# Fitting a minibinder to a DUF3783 protein

The target, a DUF3783 domain-containing protein from Eubacteriales: MGMLLAYELEKGTERELKDLAAALGHQVKIVGSSNYGDPLGYVAGIAGFKKSGIRDTEGKLGSEMLVFCGLDREAMDLLLAGLRERKLQIPLKAVITPHNIQWTSRMLYQELKKEHETMTAMKKSPL

The starting binder, 89 residues long: MDFEELLKNNSKLALIFYFGTKGEKIEAFKKLYKKYGGELSAEEFLEKLVEKLAKRMVKDEGLEDDEKAYETYKRFYKKIFKEELEKNQ

Binder helix 2 lies against a largely nonpolar patch, formed by target Met76 and Leu80 on a helix and Lys93 to Val95 on a strand. Helix 3 meets the polar loop around target Thr97, helix 4 faces target Asp77 and Arg84, and helix 5 covers target Glu115, Met119 and Met122.

Every structure here, and every gain, loss or lack of change, is a computational estimate rather than a measurement. Each variant is built from and compared with the running best, initially the starting design. Residues belong to the binder unless marked as the target's.

## The nonpolar patch and its surroundings

Q: What happens with Phe19 to Met, Asp60 to Ser and Tyr73 to Lys?

A: Predicted affinity decreases sharply, and no reliable pose emerges. Phe19 originally covers the nonpolar patch, Asp60 pairs with target Arg84, and Tyr73 rests on target Met119. Losing both rings and a salt bridge plausibly removes too much support.

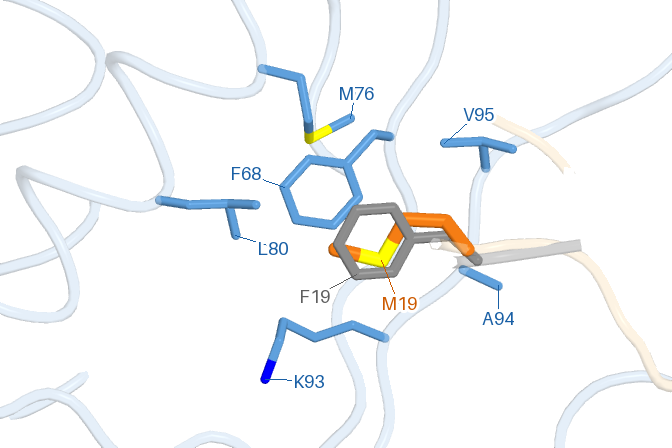
Phe19 to Met beside target Met76, Leu80 and Val95, with the old side chain gray, the new orange and target residues blue. These views use one predicted model apiece and draw its polar contacts as dashes; the text counts only contacts that most of the models share.

Q: How do Lys8 to Val and Ser11 to Asn fare?

A: They underperform badly in silico, leaving the binder's placement uncertain. Lys8 has no stable contact, while Ser11 sits against target Arg73, where a larger side chain may not fit.

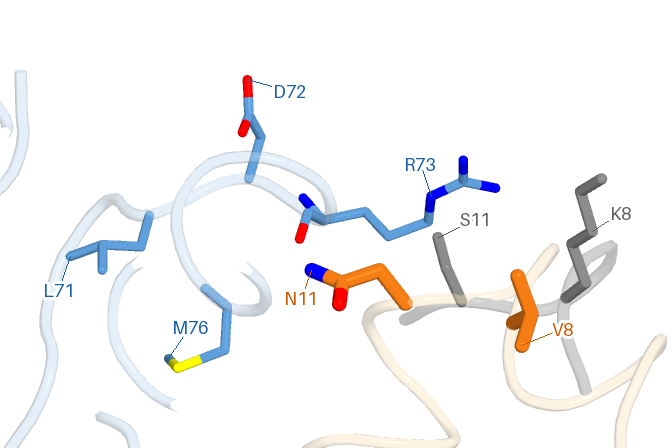
Ser11 to Asn and Lys8 to Val, with target Asp72 and Arg73.

Q: What about Leu7 to Phe and Lys8 to Met, in helix 1?

A: Binding is predicted to weaken greatly, with no dependable pose. Leu7 only grazes target Arg73 and Lys8 lacks a steady partner, so contacts do not explain this.

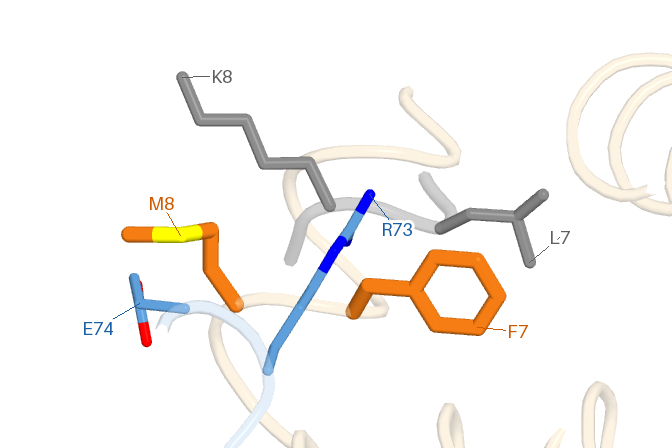
Leu7 to Phe and Lys8 to Met, with target Arg73 and Glu74.

Q: And Leu7 to Phe with Leu15 to Glu and Lys59 to Ala?

A: Predicted affinity falls steeply, and the pose is unresolved. Leu7 and Lys59 are marginal contacts, but Leu15 nestles against target Arg73 and Met76, where burying a carboxylate could be costly.

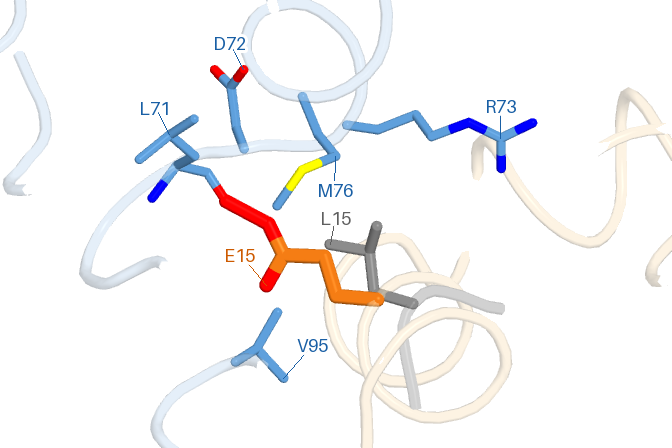
Leu15 to Glu, with target Arg73, Met76 and Val95.

## The polar loop and charged edges

Q: What follows from Glu24 to Asn, Lys25 to Thr and Thr72 to Asn?

A: The variant is predicted to bind far more weakly and cannot be placed reliably. Glu24's hydrogen bond to target Thr97, Lys25's salt bridge to target Glu115 and Thr72's fit against target Met119, Met122 and Lys123 are all at risk together.

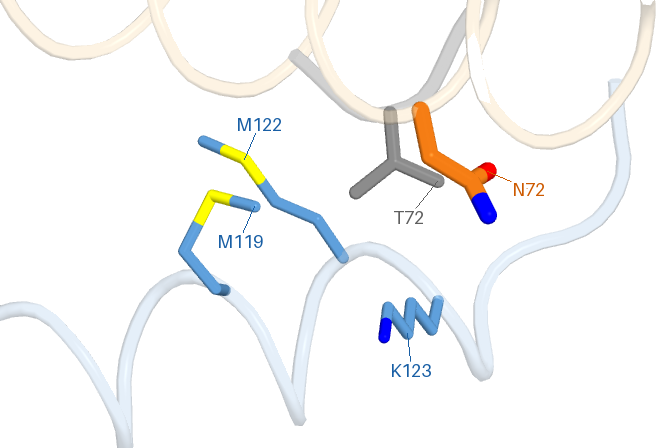
Thr72 to Asn, laid onto the earlier design's pose, with target Met119, Met122 and Lys123.

Q: What do Lys25 to Tyr and Lys59 to Trp do?

A: They are predicted to weaken binding. Trp59 settles against target Arg84, and salt bridges appear elsewhere. However, Tyr25 replaces the salt bridge to target Glu115 with a hydrogen bond, and Thr72 leaves target Met119; these losses may outweigh the gains.

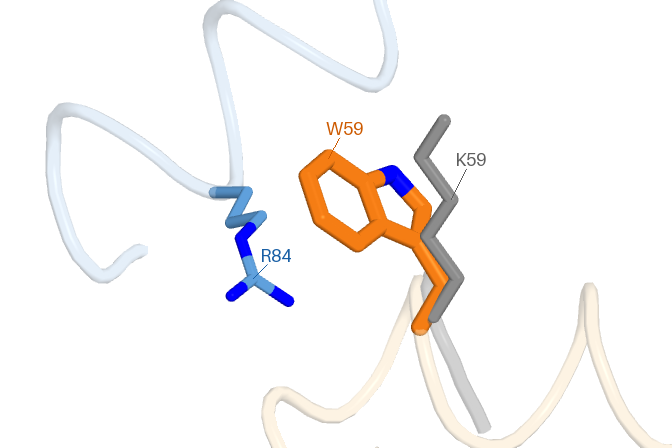
Lys59 to Trp, with target Arg84.

Q: How about Lys25 to Glu, Asp60 to Asn and Tyr73 to Val?

A: This set underperforms severely in silico, without a trustworthy pose. Glu25 would face a like charge in target Glu115, Asn60 cannot form a salt bridge with target Arg84, and Val73 may fall short of target Met119.

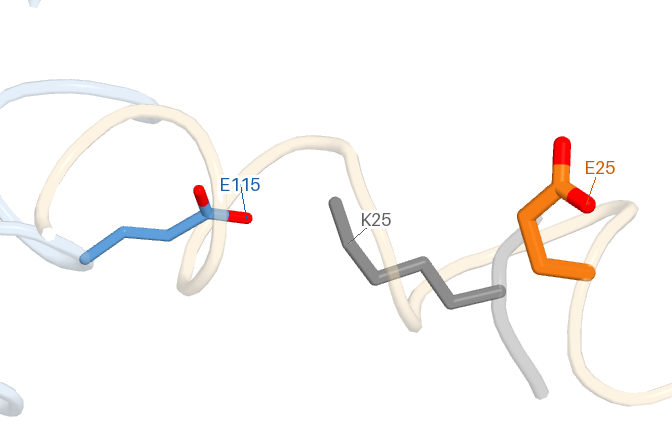
Lys25 to Glu, laid onto the earlier design's pose, with target Glu115.

## The faces of helices 2 and 5

Q: What comes of Leu15 to His and Arg75 to Lys?

A: Much weaker binding is predicted, with no settled pose. Polar histidine may suit target Met76 poorly, and lysine may not reproduce Arg75's hydrogen bonds to the backbone of target Met122 and Ser125.

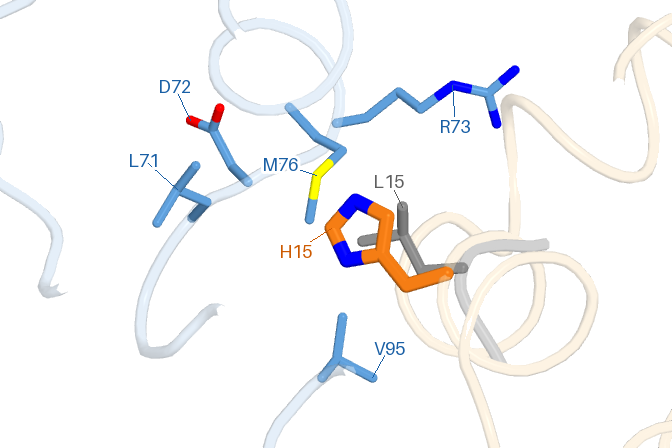
Leu15 to His, with target Arg73 and Met76.

Q: What if Arg75 to Lys comes with Thr21 to Ser and Lys52 to Ala?

A: Predicted affinity again decreases greatly, and the placement is unclear. Lys52 has no lasting contact, but Thr21, in a loop, touches target Trp103. Losing its methyl group could matter, as could losing Arg75's branched, hydrogen-bonding tip.

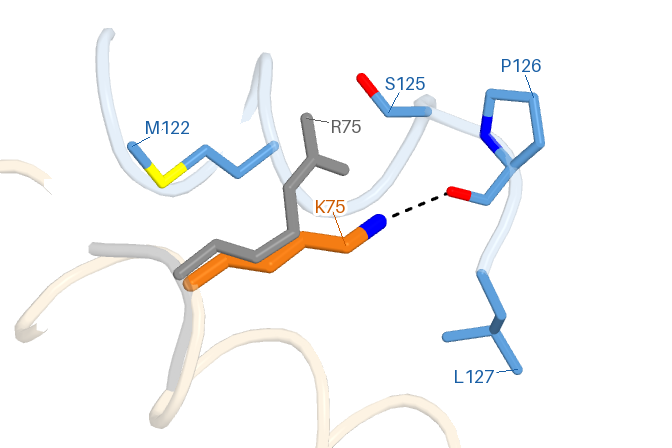
Arg75 to Lys, with target Met122 and Ser125.

Q: How do Leu15 to Ile, Lys59 to Glu and Phe76 to Tyr fare?

A: The variant outperforms in silico and becomes the running best. Tyr76 keeps the ring against target Glu115 and Met119, reaches target Met122 and adds a hydrogen bond to that glutamate, a natural partner for a hydroxyl. Ile15 trades target Met76 for Val95. Glu59 only brushes target Arg84, though its charge may suit that neighbor. Any of the three could contribute.

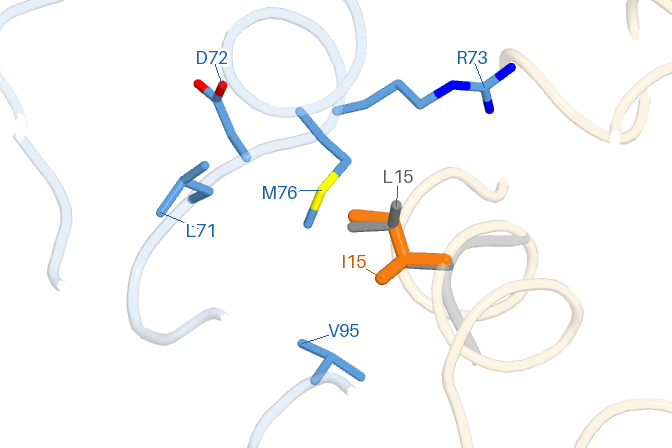
Leu15 to Ile, with target Arg73, Met76 and Val95.

Q: What about Phe19 to Tyr and Lys68 to Glu?

A: The pair is predicted to strengthen binding, and both carry forward. Tyr19 loses target Phe68 but keeps the nonpolar patch and the backbone hydrogen bond with target Val95. Glu68 gives up a hydrogen bond to target Lys123, yet may suit that positively charged region. Glu24 also gains hydrogen bonds to target Asn100, which may help.

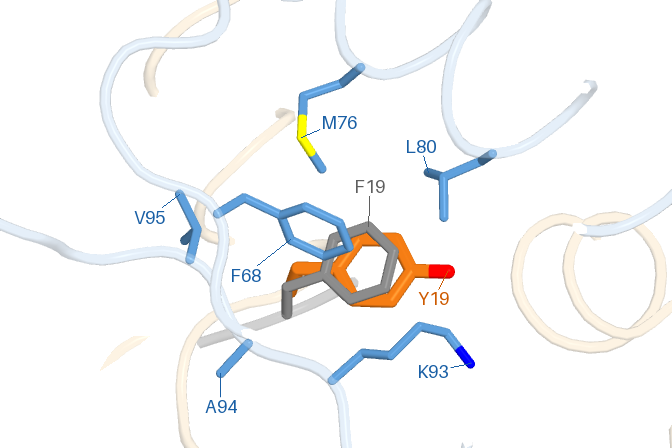
Phe19 to Tyr, with target Phe68, Leu80 and Val95.

Q: What happens with Glu59 to Asp and Glu68 to Lys?

A: Predicted affinity is essentially unchanged, so the running best stays. Asp59 makes a backbone hydrogen bond with target Arg84 and Lys68 leans on target Lys123, while Glu24 loses its bond to the backbone of target Asn100. These shifts may cancel.

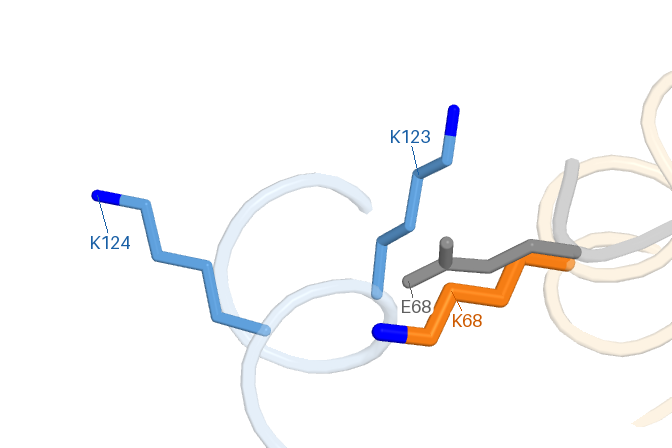
Glu68 to Lys, with target Lys123 and Lys124.

Q: And Asp60 to Leu, Tyr73 to Lys and Arg75 to Lys?

A: The variant is predicted to bind much more weakly. Leu60 retains contact with target Leu80, but the lysines scarcely reach target Met119 and Met122, and Arg75's hydrogen bond disappears. Helix 5 probably loses its grip; Glu24's bonds to target Asn100 vanish too.

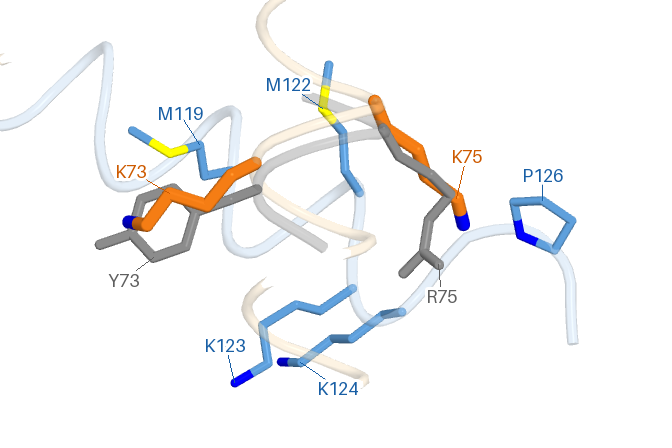
Arg75 to Lys and Tyr73 to Lys, with target Met119 and Met122.

Q: What do Ile15 to Met, Ile16 to Asp and Glu64 to Ser do?

A: They underperform heavily in silico. Asp16 loses isoleucine's close fit against target Thr97, and Ser64 drops a salt bridge to target Arg84. Met15 shifts toward target Met76, while Tyr19 loses target Lys93 and Ala94, suggesting that helix 2 sits less well on the strand.

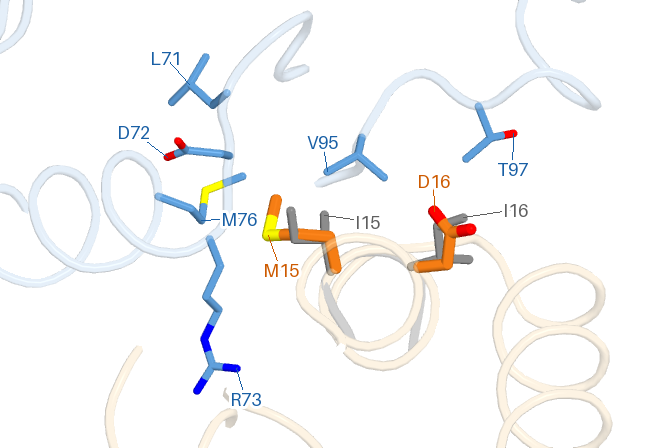
Ile15 to Met and Ile16 to Asp, with target Met76, Val95 and Thr97.

Q: What follows from Tyr19 to Phe, Thr72 to Leu and Lys79 to Phe?

A: Predicted affinity decreases. Phe19 regains target Phe68, Leu72 keeps threonine's partners, and Phe79 adds target Thr118. Yet Glu24 loses contacts with target Asn100, and Asp60 with target Leu80. The extra nonpolar surface apparently does not compensate.

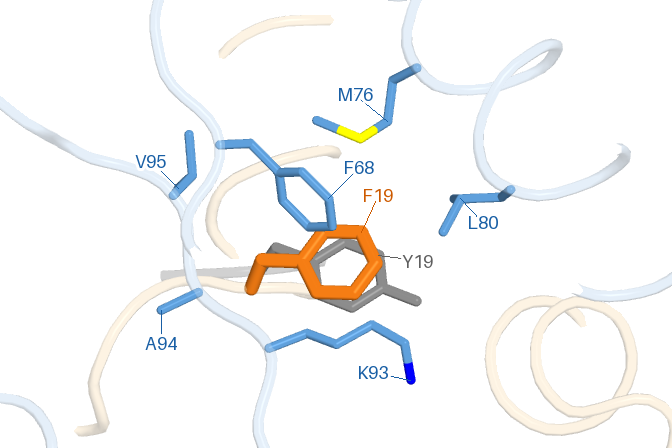
Tyr19 to Phe, with target Phe68, Leu80 and Val95.

Q: How about Ile15 to Leu and Asp60 to Asn?

A: This variant is predicted to bind more tightly and becomes the running best. Leu15 recovers target Met76. Asn60 stays on target Leu80, where a neutral amide may be easier to bury than a charge, and adds a backbone hydrogen bond with target Arg84. Glu61 also pairs with target Lys93. Asn60 earlier belonged to a much poorer variant, so a group's result need not describe each member.

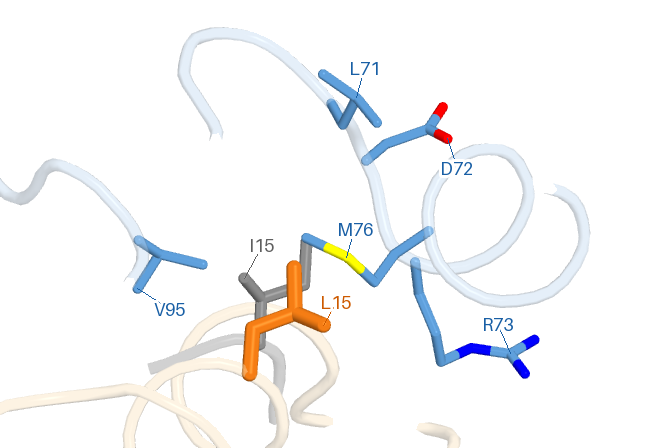
Ile15 to Leu, with target Arg73, Met76 and Val95.

## Around the target's C-terminal end

Q: What comes of Arg75 to Phe and Tyr76 to Glu?

A: They are predicted to weaken binding substantially. Phe75 touches target Met122, but its ring cannot hydrogen-bond to the backbone. Glu76 keeps target Met119 but loses the bond to target Glu115, which probably repels it.

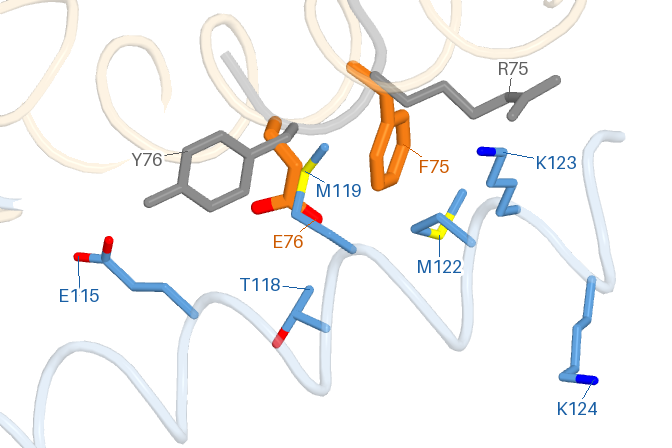
Tyr76 to Glu and Arg75 to Phe, with target Glu115, Met119 and Met122.

Q: How do Leu15 to Val and Thr72 to Glu fare?

A: The pair underperforms in silico. Glu72 keeps target Met119 and Lys123, while the shorter Val15 exchanges target Met76 for Val95. Ile16 leaves target Thr97 and Glu24 loses its bonds to target Asn100, so a looser hold on the loop may be responsible.

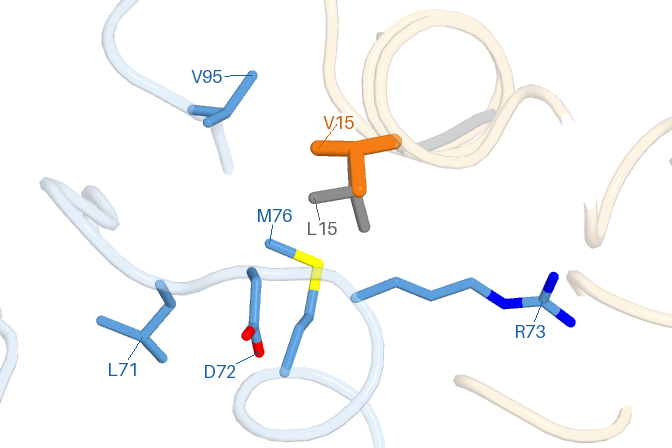
Leu15 to Val, with target Arg73, Met76 and Val95.

Q: What happens with Glu59 to Leu, Glu68 to Asp and Lys79 to Arg?

A: Predicted affinity holds about level, and the running best stands. Leu59 loses the backbone hydrogen bond with target Arg84, Asp68 moves from target Lys124 to Lys123, and Arg79 stays on target Met122. New contacts, including Asp66's salt bridge to target Lys123, may offset the losses.

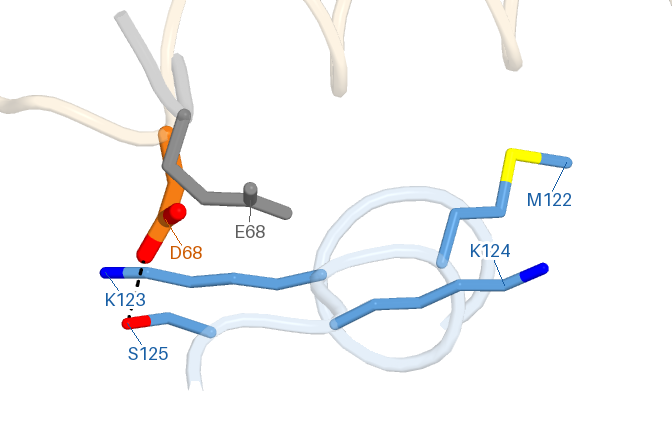
Glu68 to Asp, with target Lys123 and Lys124.

## The whole interface

The overall best design: MDFEELLKNNSKLALIFYYGTKGEKIEAFKKLYKKYGGELSAEEFLEKLVEKLAKRMVENEGLEDDEEAYETYKRYYKKIFKEELEKNQ

It carries Phe19 to Tyr, Lys59 to Glu, Asp60 to Asn, Lys68 to Glu and Phe76 to Tyr, with Leu15 restored. It far outperforms the start in silico, with a confidently modelled interface.

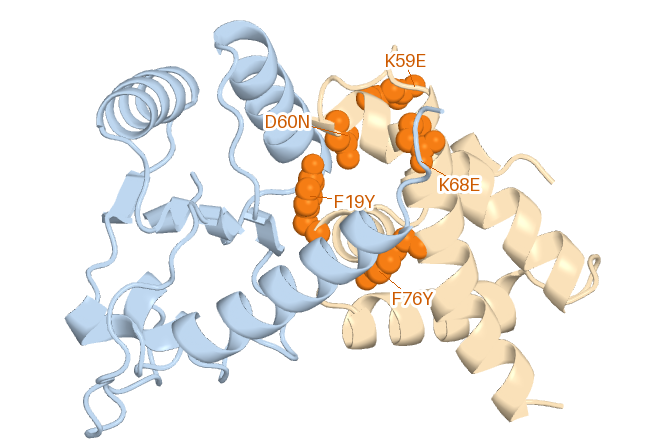
The final complex, with the target pale blue, the binder pale orange and side chains that differ from the start as orange spheres.

Because mutations come in groups, the preferences at single positions are inferences. On helix 2, the predictions favor an aromatic residue at 19, tyrosine in the best design, over target Leu80 and the strand. Beside it they favor aliphatic residues: Leu15 against target Arg73 and Met76, and Ile16 against target Thr97. The polar loop suits a hydrogen-bond acceptor such as Glu24, reaching target Thr97 and Asn100.

On helix 5, they favor rings at 73 and 76 against target Met119, a hydroxyl at 76 for target Glu115, and Arg75 bonding to the backbone of target Met122. Neutral Asn60 on helix 4 fits beside target Leu80, while positions 59 and 68 appear more tolerant.

The predictions argue against variants that put charges at packing positions 15, 16, 73 or 76, remove the ring at 19, or replace Lys25 or Arg75. Positions 7, 8 and 11 also call for caution, despite their sparse contact with the target.